# Side-chain swaps in a nanobody against a MarR-type protein

The target is an HTH marR-type domain-containing protein from Actinomycetes.

Target sequence: MCQGGAVSDDDLPFLLLAAGNAVVESVQSAMQAHGFEDIRPAHGFAFVRISGPGCTLVDLAEHMGMTKQSTSTLVAELERKGYVARSPHPLDGRAFLIQLTERGVAATVAATEATSGVVRRWRRELGAGHVEALTADLRVIAREGRVRPTW

Starting nanobody, numbered sequentially rather than by an antibody scheme: EVQLQASGGGFVQPGGSLRLSCAASGATFSNSLMGWFRQAPGKEREFVSAIDGDDSDTHYYADSVKGRFTISRDNSKNTVYLQMNSLRAEDTATYYCAWLELGRYGGGKVYWGQGTQVTVSS

Computed backbone of the complex, before any changes:
């Protein structure tokens, strides 16, 4: 019997996707428990850039690796759901400053805790040193890609 | 590891005031939010107030506390304060300070203090 069906290095791209899906499911479950039912991974990634003093649409589009049009659609969704607000930019009258609302701050805290919980589980299962090495390796290979709001 | 020490809780009558303090120690660097959450018995932890770690002009308040609570920061002491005025029975809770540190890819960490009890009772 040949060793057909064994996991190989060529499975790695699909294992990364499977691991990503597992993270999404875990975080969404935790967020739903806290009343944030409509949060998707792209929203969490956006909140990172918006947090603090806020940002413009151009800043957010660059962070997300998305077109300005797609980013505008995302921001409109977040605004409708009450997570962000827009105001006229104090230094550029043609731009809006995008900032988190109080609900956006609460959602960001909850999402951060949920994500940390996933990593704590990985540290128990794999060991902290392996998680640190994995993080370092992923930073190298993910440098050419970005989290995309397709999910 | 970053540690947060919250203090200033106590018993007050309705209409009274308290000032909470949260001192941070350890290495905490970044554009982050610092703030306060509270949890009453049998309820979920809820947001109270937050202030930007680098820009004291950026702050947030829950609707339930707006106009009564004021958040501020003393960067030289790495300390956040919550001045609570016109306290009501529904403000009774354990108050937790929090330090939200965000990473580049959406990860990060929330550091929590042990909490300080605020009891408003007539």
């Amino acid at each position: 019997m040949c060793q057909g069906g064994a996991v190989s290095d060529d499975d790695l791209p699909f294992l990364l996707l499977a691991a990503g899906n597992a993270v999404v499911e875990s975080v969404q479950s935790a967020m739903q428990a806290h009343g944030f039912e409509d949060i998707r991974p792209a929203h969490g990634f956006a909140f990172v850039r918006i947090s603090g003093p806020g940002c413009t649409l151009v800043d957010l589009a660059e962070h997300m690796g998305m077109t300005k049009q797609s980013t505008s659609t995302l921001v409109a969704e977040l605004e409708r759901k009450g997570y962000v607000a827009r105001s006229p930019h104090p230094l550029d009258g043609r731009a809006f400053l995008i900032q988190l609302t109080e609900r956006g701050v609460a959602a960001t805290v909850a999402a951060t805790e949920a994500t940390s919980g996933v990593v704590r589980r990985w540290r128990r299962e794999l060991g902290a040193g392996h998680v640190e090495a994995l993080t370092a390796d992923l930073r190298v290979i993910a440098r050419e890609g970005r989290v995309r709001p397709t999910w | 590891e970053v540690q947060l020490q919250a203090s200033g809780g106590g018993f007050v009558q309705p209409g009274g005031s308290l000032r909470l303090s949260c001192a941070a120690s350890g290495a905490t660097f970044s554009n982050s939010l610092m703030g306060w959450f509270r949890q009453a018995p049998g309820k979920e932890r809820e947001f109270v107030s937050a202030i930007d770690g680098d820009d004291s002009d950026t702050h947030y308040y829950a609707d339930s506390v707006k106009g009564r609570f004021t958040i501020s920061r003393d960067n030289s002491k790495n300390t956040v304060y919550l001045q609570m005025n016109s306290l009501r029975a529904e403000d009774t809770a354990t108050y937790y300070c929090a330090w939200l540190e965000l990473g580049r890819y959406g990860g990060g960490k929330v550091y929590w203090g042990q909490g300080t009890q605020v009891t408003v009772s007539s």

Every structure and binding outcome here comes from computation, not measurement.

## Leu33Ile/Val110Leu

Binder Leu33, in CDR1, rests on target Val105, while Val110, in CDR3, lies against target Val109, Thr112 and Glu113. With Leu33Ile/Val110Leu, this binder is predicted to grip the target far worse. No reliable pose emerges to explain why such mild swaps cost so much. The starting design remains the parent sequence, which changes only when a variant improves on it.

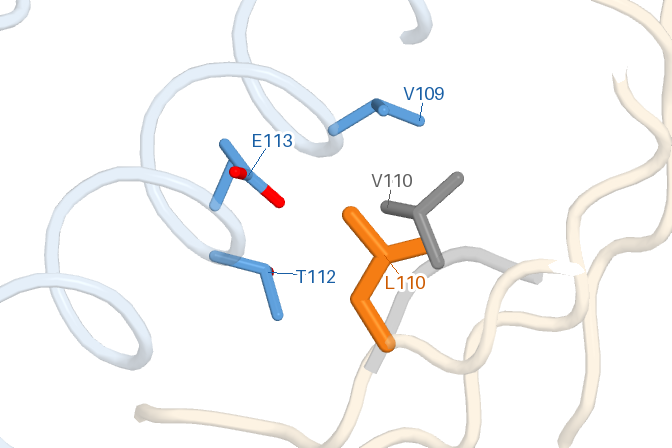
Val110Leu beside target Val109, Thr112 and Glu113, with the old side chain gray, the new one orange and target residues blue. In every panel, a dashed line is a polar contact in that particular model; the text follows the consensus of the predictions, so the two can differ.

## Glu101Asp/Arg104Ser/Gly106Tyr

In CDR3, Glu101 has no steady partner, Arg104 grazes target Phe45 and His63, and Gly106 grazes target Phe45 and Val48. This variant's predicted engagement with the target fades. Tyr106 reaches target Val147, but the binder's framework loses its contacts with target Glu113, including a salt bridge. The losses may outweigh the gain.

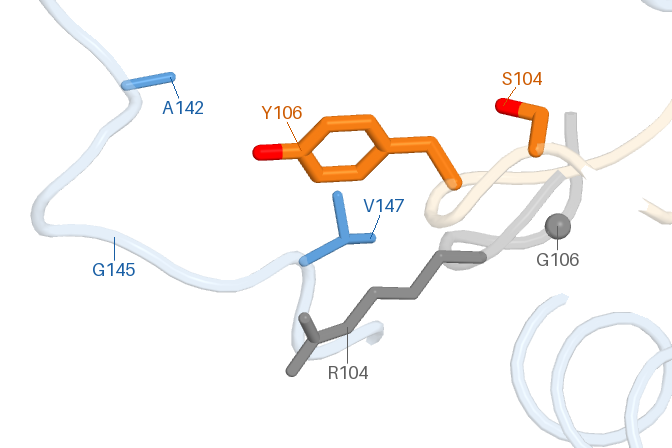
Gly106Tyr/Arg104Ser near target Ala142, Gly145 and Val147, with the old binder laid onto the new pose.

## Arg104Tyr/Tyr105Thr/Val110Leu

Binder Arg104 and Tyr105 both brush target Phe45, and Val110 sits on the target helix carrying Val109. When these swaps are modeled, the complex is greatly destabilized. Without a credible pose, the cause stays open.

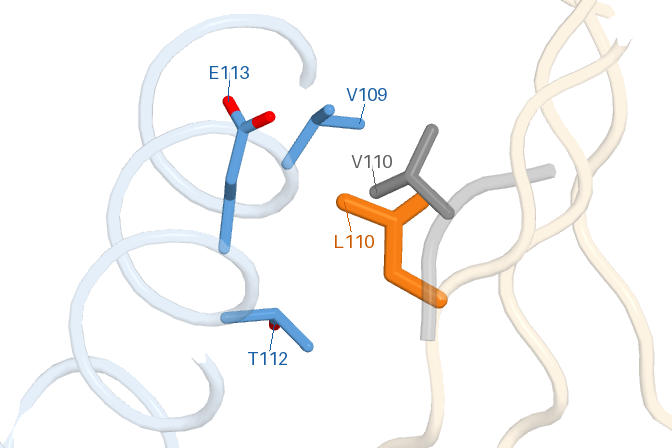
Val110Leu beside target Val109, Thr112 and Glu113.

## Leu33Asn/Gly103Ala/Arg104Ser

Binder Leu33 covers target Val105, while Gly103 and Arg104 skim target Val48 and Phe45, respectively. Following these swaps, the target is expected to be bound far worse than by the parent sequence. The binder finds no dependable placement. A polar amide may suit the valine poorly, or alanine may restrict the loop.

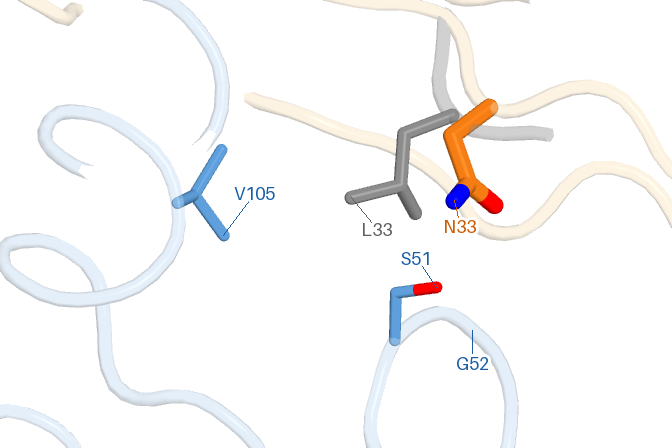
Leu33Asn laid onto the earlier pose, near target Ser51, Gly52 and Val105.

## Asp52Gly/Lys109Gly/Val110Leu

Asp52, in CDR2, lightly touches target Gly52 and Pro53. In CDR3, Lys109 skims target Thr112 and Ser116, next to Val110 on the same helix. On this prediction, the swaps would make binding about the same, so they are not kept.

The pose shifts, and Leu110 holds target Thr112 and Glu113 but not Val109. Binder Thr58 gains a hydrogen bond to target Gln99, while those to target Gly52 and Ser116 disappear. Gains and losses plausibly cancel.

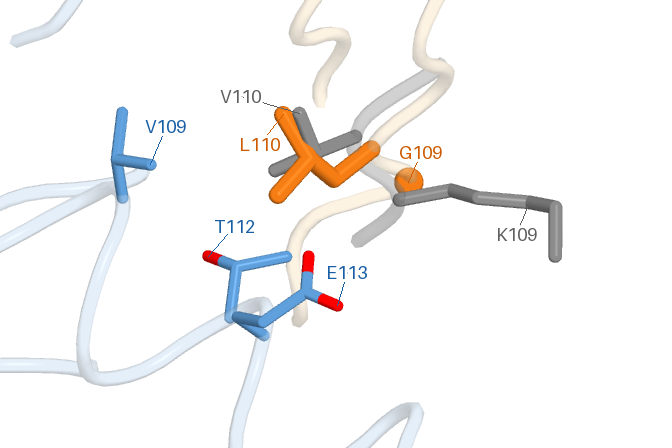
Val110Leu/Lys109Gly near target Val109, Thr112 and Glu113, with the old binder laid onto the new pose.

## Gly103Ala/Gly106Ala/Gly108Asn

In CDR3, Gly103 and Gly106 graze target Val48, and the Gly108 backbone hydrogen-bonds to target Ser116. This variant's modeled grip is much looser than before, with no trustworthy pose. Glycine allows backbone angles that other residues resist, so the loop may need at least one of these to take its shape.

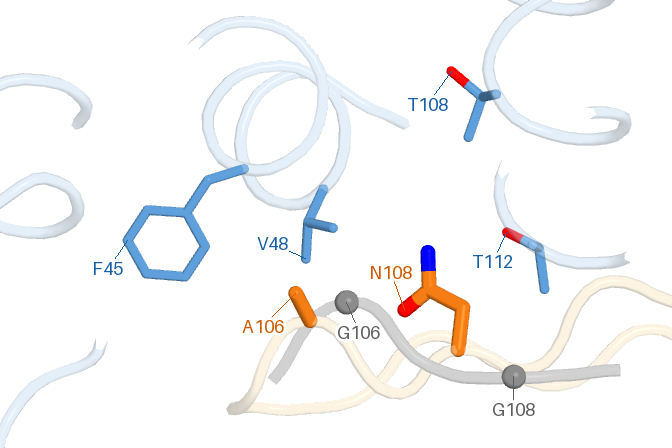
Gly108Asn/Gly106Ala with target Phe45, Val48, Thr108 and Thr112.

## Gly103Val/Tyr105Phe/Val110Ile

Binder Gly103 and Tyr105 make glancing contact with target Val48 and Phe45, respectively, while Val110 spans target Val109, Thr112 and Glu113. With these swaps, the binder is predicted to grip worse. In a shifted pose, Phe105 meets target Ala142, but target Glu113 loses both its packing with position 110 and its salt bridge to binder Arg45. A reshaped loop may be drawing the binder off that end of the helix.

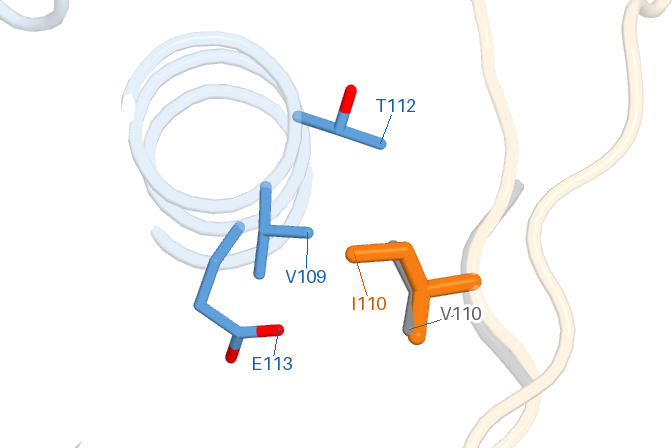
Val110Ile near target Val109, Thr112 and Glu113, with the old binder laid onto the new pose.

## Asp55Asn/Leu100Lys/Leu102Phe

Asp55, in CDR2, has no lasting contact. In CDR3, Leu100 lies against target Thr108 and Thr112, and Leu102 against target Thr108. This variant's predicted engagement intensifies, and it becomes the parent sequence.

Lys100 keeps both contacts and adds a hydrogen bond to target Thr112: lysine's hydrocarbon stem and amine tip suit the partly polar threonines. The larger Phe102 also reaches target Val48 and Ser51. Asn55 brushes target Pro53, and binder Arg104 gains a salt bridge to target Glu144. Any of these could contribute.

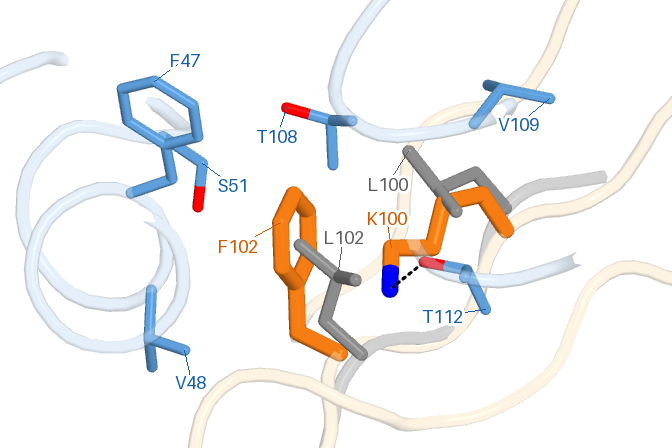
Leu100Lys/Leu102Phe among target Val48, Ser51, Thr108 and Thr112.

## Arg104Lys/Tyr105Phe

Binder Arg104 now pairs with target Glu144, and Tyr105 leans on target Val147. When Arg104Lys/Tyr105Phe is modeled, the complex is destabilized. Lys104 keeps the charge but loses the salt bridge, Phe105 moves to target Gly145, and binder Leu33 leaves target Val105. Arginine's reach or tyrosine's hydroxyl may help seat the loop.

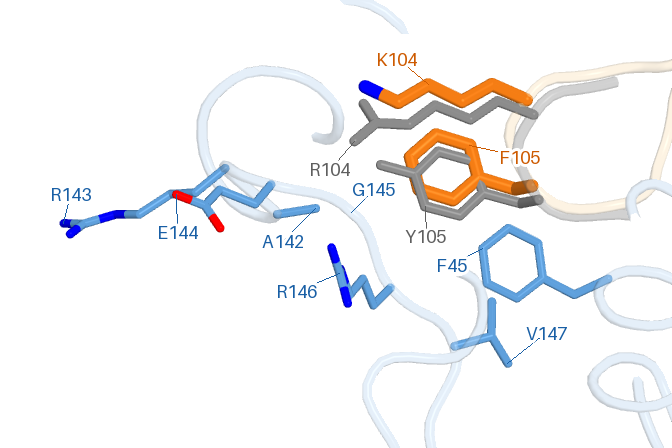
Tyr105Phe/Arg104Lys near target Phe45, Glu144, Gly145 and Val147.

## Asp52Ser/Lys100Leu/Gly106Tyr

Binder Asp52 rests on target Gly52, Lys100 hydrogen-bonds to target Thr112, and Gly106 skims the surface around target Phe45. Following these swaps, the target is expected to be bound far worse than by the parent sequence.

Ser52 keeps its contact and Tyr106 meets target Phe45, but Leu100 cannot make the hydrogen bond. Both it and binder Phe102 leave target Thr108. The missing amine, the added bulk or both may unseat CDR3.

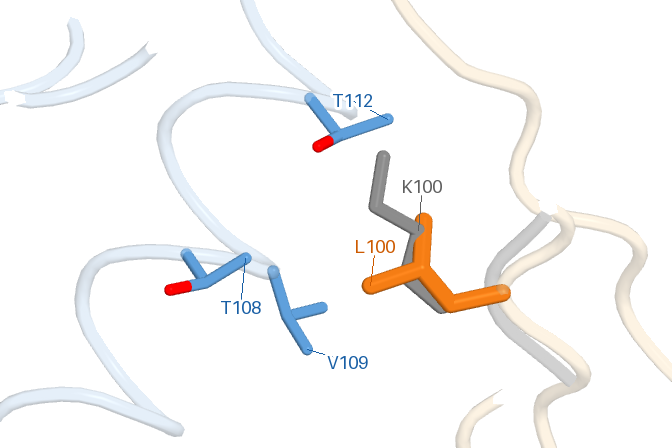
Lys100Leu beside target Thr108, Val109 and Thr112.

## Leu33Ile/Asp52Ser

Binder Leu33 sits against target Val105, and binder Asp52 against target Gly52. On this prediction, Leu33Ile/Asp52Ser would make binding stronger, and both swaps are carried forward.

Ile33 keeps the valine contact, while Ser52 only grazes the glycine. Binder Ser56 now meets target Pro53, and Phe102 adds target Phe47. A smaller, uncharged residue may let CDR2 settle closer. Both swaps appear earlier in much poorer variants, so a combination's result need not apply to each member.

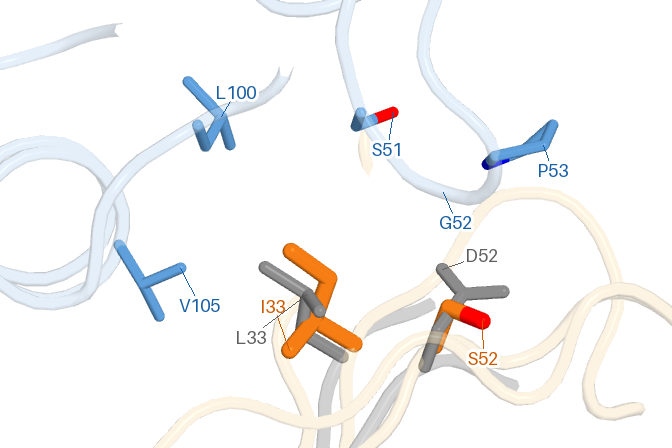
Leu33Ile/Asp52Ser near target Ser51, Gly52, Pro53 and Val105.

## Ile33Val/Tyr105Asp/Gly107Thr

Binder Ile33 touches target Val105, and Gly107 brushes target Thr112. Binder Tyr105 rests on target Val147 and hydrogen-bonds to the backbone of target Arg143. This variant's computed grip is far looser than before, and no convincing pose remains. Aspartate lacks tyrosine's ring and reach and might be repelled by target Glu144, though the other swaps could also matter.

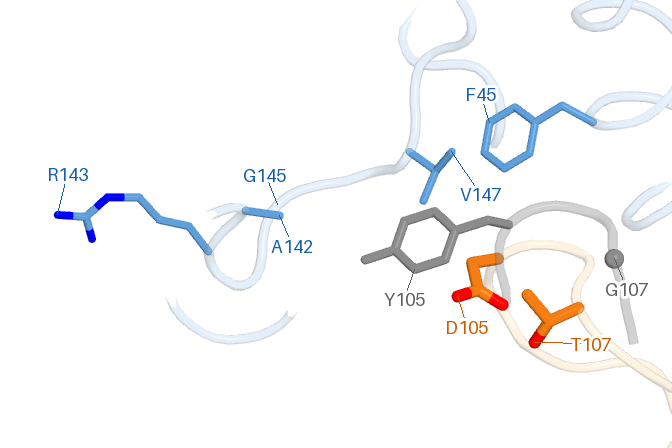
Tyr105Asp/Gly107Thr with target Phe45, Arg143 and Val147.

## Ile33Pro/Ser52Gly/Arg104Lys

Binder Ile33 covers target Val105, Ser52 grazes target Gly52, and Arg104 now only skims its partners, including target Glu144. With these swaps, the binder is predicted to grip far worse. It cannot be placed reliably. Proline removes a backbone hydrogen-bond donor and glycine adds flexibility, so either could disturb the loops.

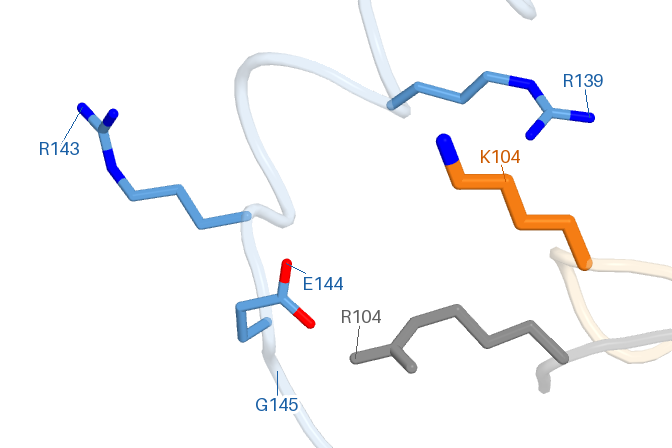
Arg104Lys laid onto the earlier pose, near target Arg139, Arg143 and Glu144.

## Ser56Pro/Arg104Leu/Tyr105Thr

Ser56, in CDR2, contacts target Pro53, while binder Arg104 and Tyr105 face the target loop around Arg143 and Glu144. This variant's predicted engagement fades sharply. There is no clear pose to inspect, but removing both the charge and the aromatic ring may release that loop.

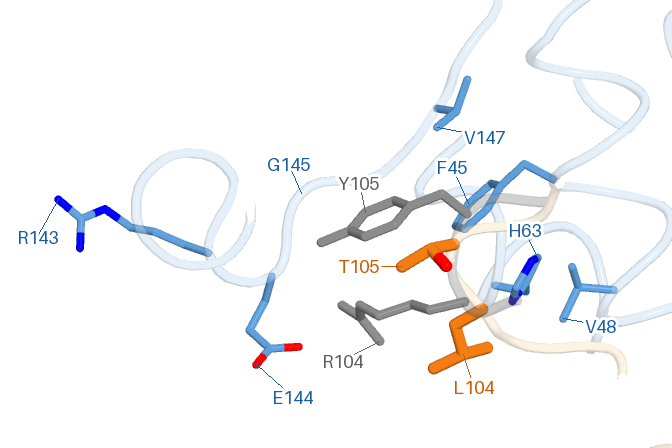
Tyr105Thr/Arg104Leu laid onto the earlier pose, near target Phe45, Arg143, Glu144 and Val147.

## Ser56Tyr/Gly103Leu/Arg104Phe

Binder Ser56 lies on target Pro53, and Gly103 and Arg104 both lightly touch target Val48. When these swaps are modeled, the complex is severely destabilized, leaving no dependable pose. Bulky side chains in place of serine and glycine may crowd the interface, and phenylalanine cannot supply arginine's charge.

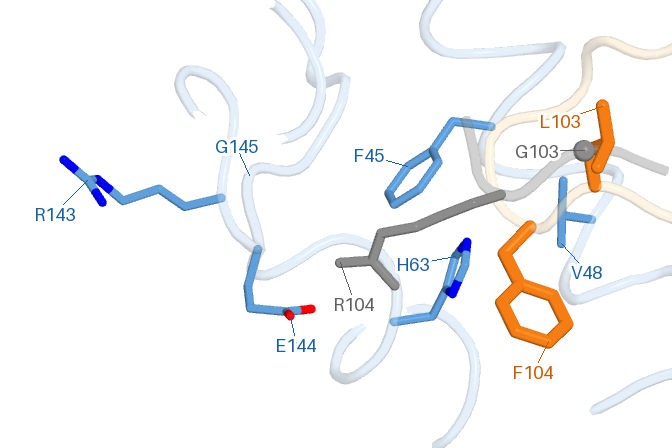
Arg104Phe/Gly103Leu laid onto the earlier pose, near target Phe45, Val48 and Glu144.

## Ser52Asn/Ser56Pro/Val110Leu

Binder Ser52 brushes target Gly52, Ser56 meets target Pro53, and Val110 covers target Val109, Thr112 and Glu113. Following these swaps, the target is expected to be bound better than by the parent sequence, and they are kept.

Asn52 hydrogen-bonds to the backbone of target Ser51. Pro56 has no steady contact, but neighboring Asn55 gains hydrogen bonds to the backbone of target Gly52 and Gly54, perhaps because proline stiffens CDR2. Leu110 keeps valine's partners, although binder Trp112 leaves target Glu113. The new hydrogen bonds plausibly explain the gain, but no swap is tested alone.

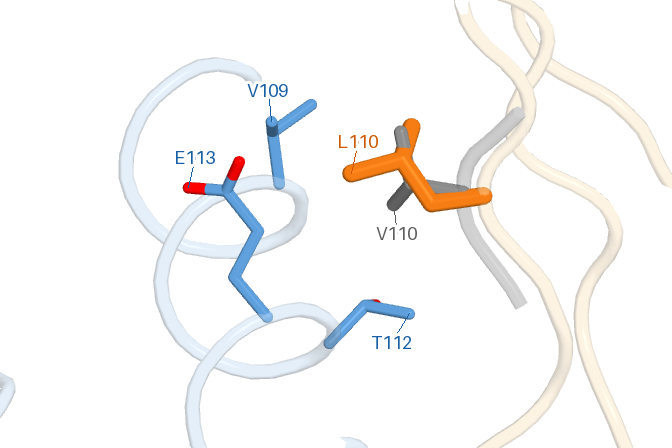
Val110Leu against target Val109, Thr112 and Glu113.

## What this target wants from a binder

The best design carries Leu33Ile/Asp52Asn/Asp55Asn/Ser56Pro/Leu100Lys/Leu102Phe/Val110Leu. It is predicted to bind far better than the start, through a confidently modeled interface.

Final sequence: EVQLQASGGGFVQPGGSLRLSCAASGATFSNSIMGWFRQAPGKEREFVSAINGDNPDTHYYADSVKGRFTISRDNSKNTVYLQMNSLRAEDTATYYCAWKEFGRYGGGKLYWGQGTQVTVSS

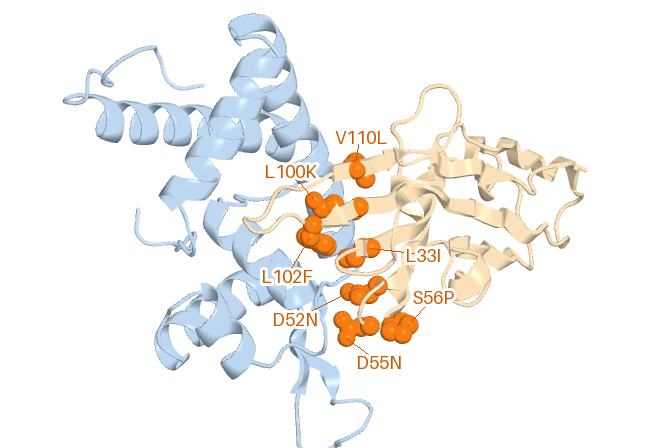
The final complex, with the target pale blue, the binder pale orange and side chains that differ from the start as orange spheres.

The predictions favor hydrophobic cover along the target helix from Glu102 to Glu113. The binder supplies it with aliphatic Ile33 and Leu110 and the framework aromatics Phe37, Phe47, Tyr60 and Trp112. At either end, positively charged binder Lys66 and Arg45 pair with target Glu102 and Glu113, respectively.

They also favor a long hydrogen-bond donor at binder position 100 for target Thr112, and an aromatic ring at binder position 102 that bridges target Thr108 and the helix carrying target Phe47 and Val48. In CDR2, neutral amides at 52 and 55 suit the target backbone from Ser51 to Gly54.

The predictions argue against disturbing binder residues 103 to 108: the glycines, Arg104 and Tyr105. Every variant that alters this stretch fares worse, even with conservative swaps. Because the swaps always come in groups, that warning applies more firmly to the stretch as a whole than to any single position.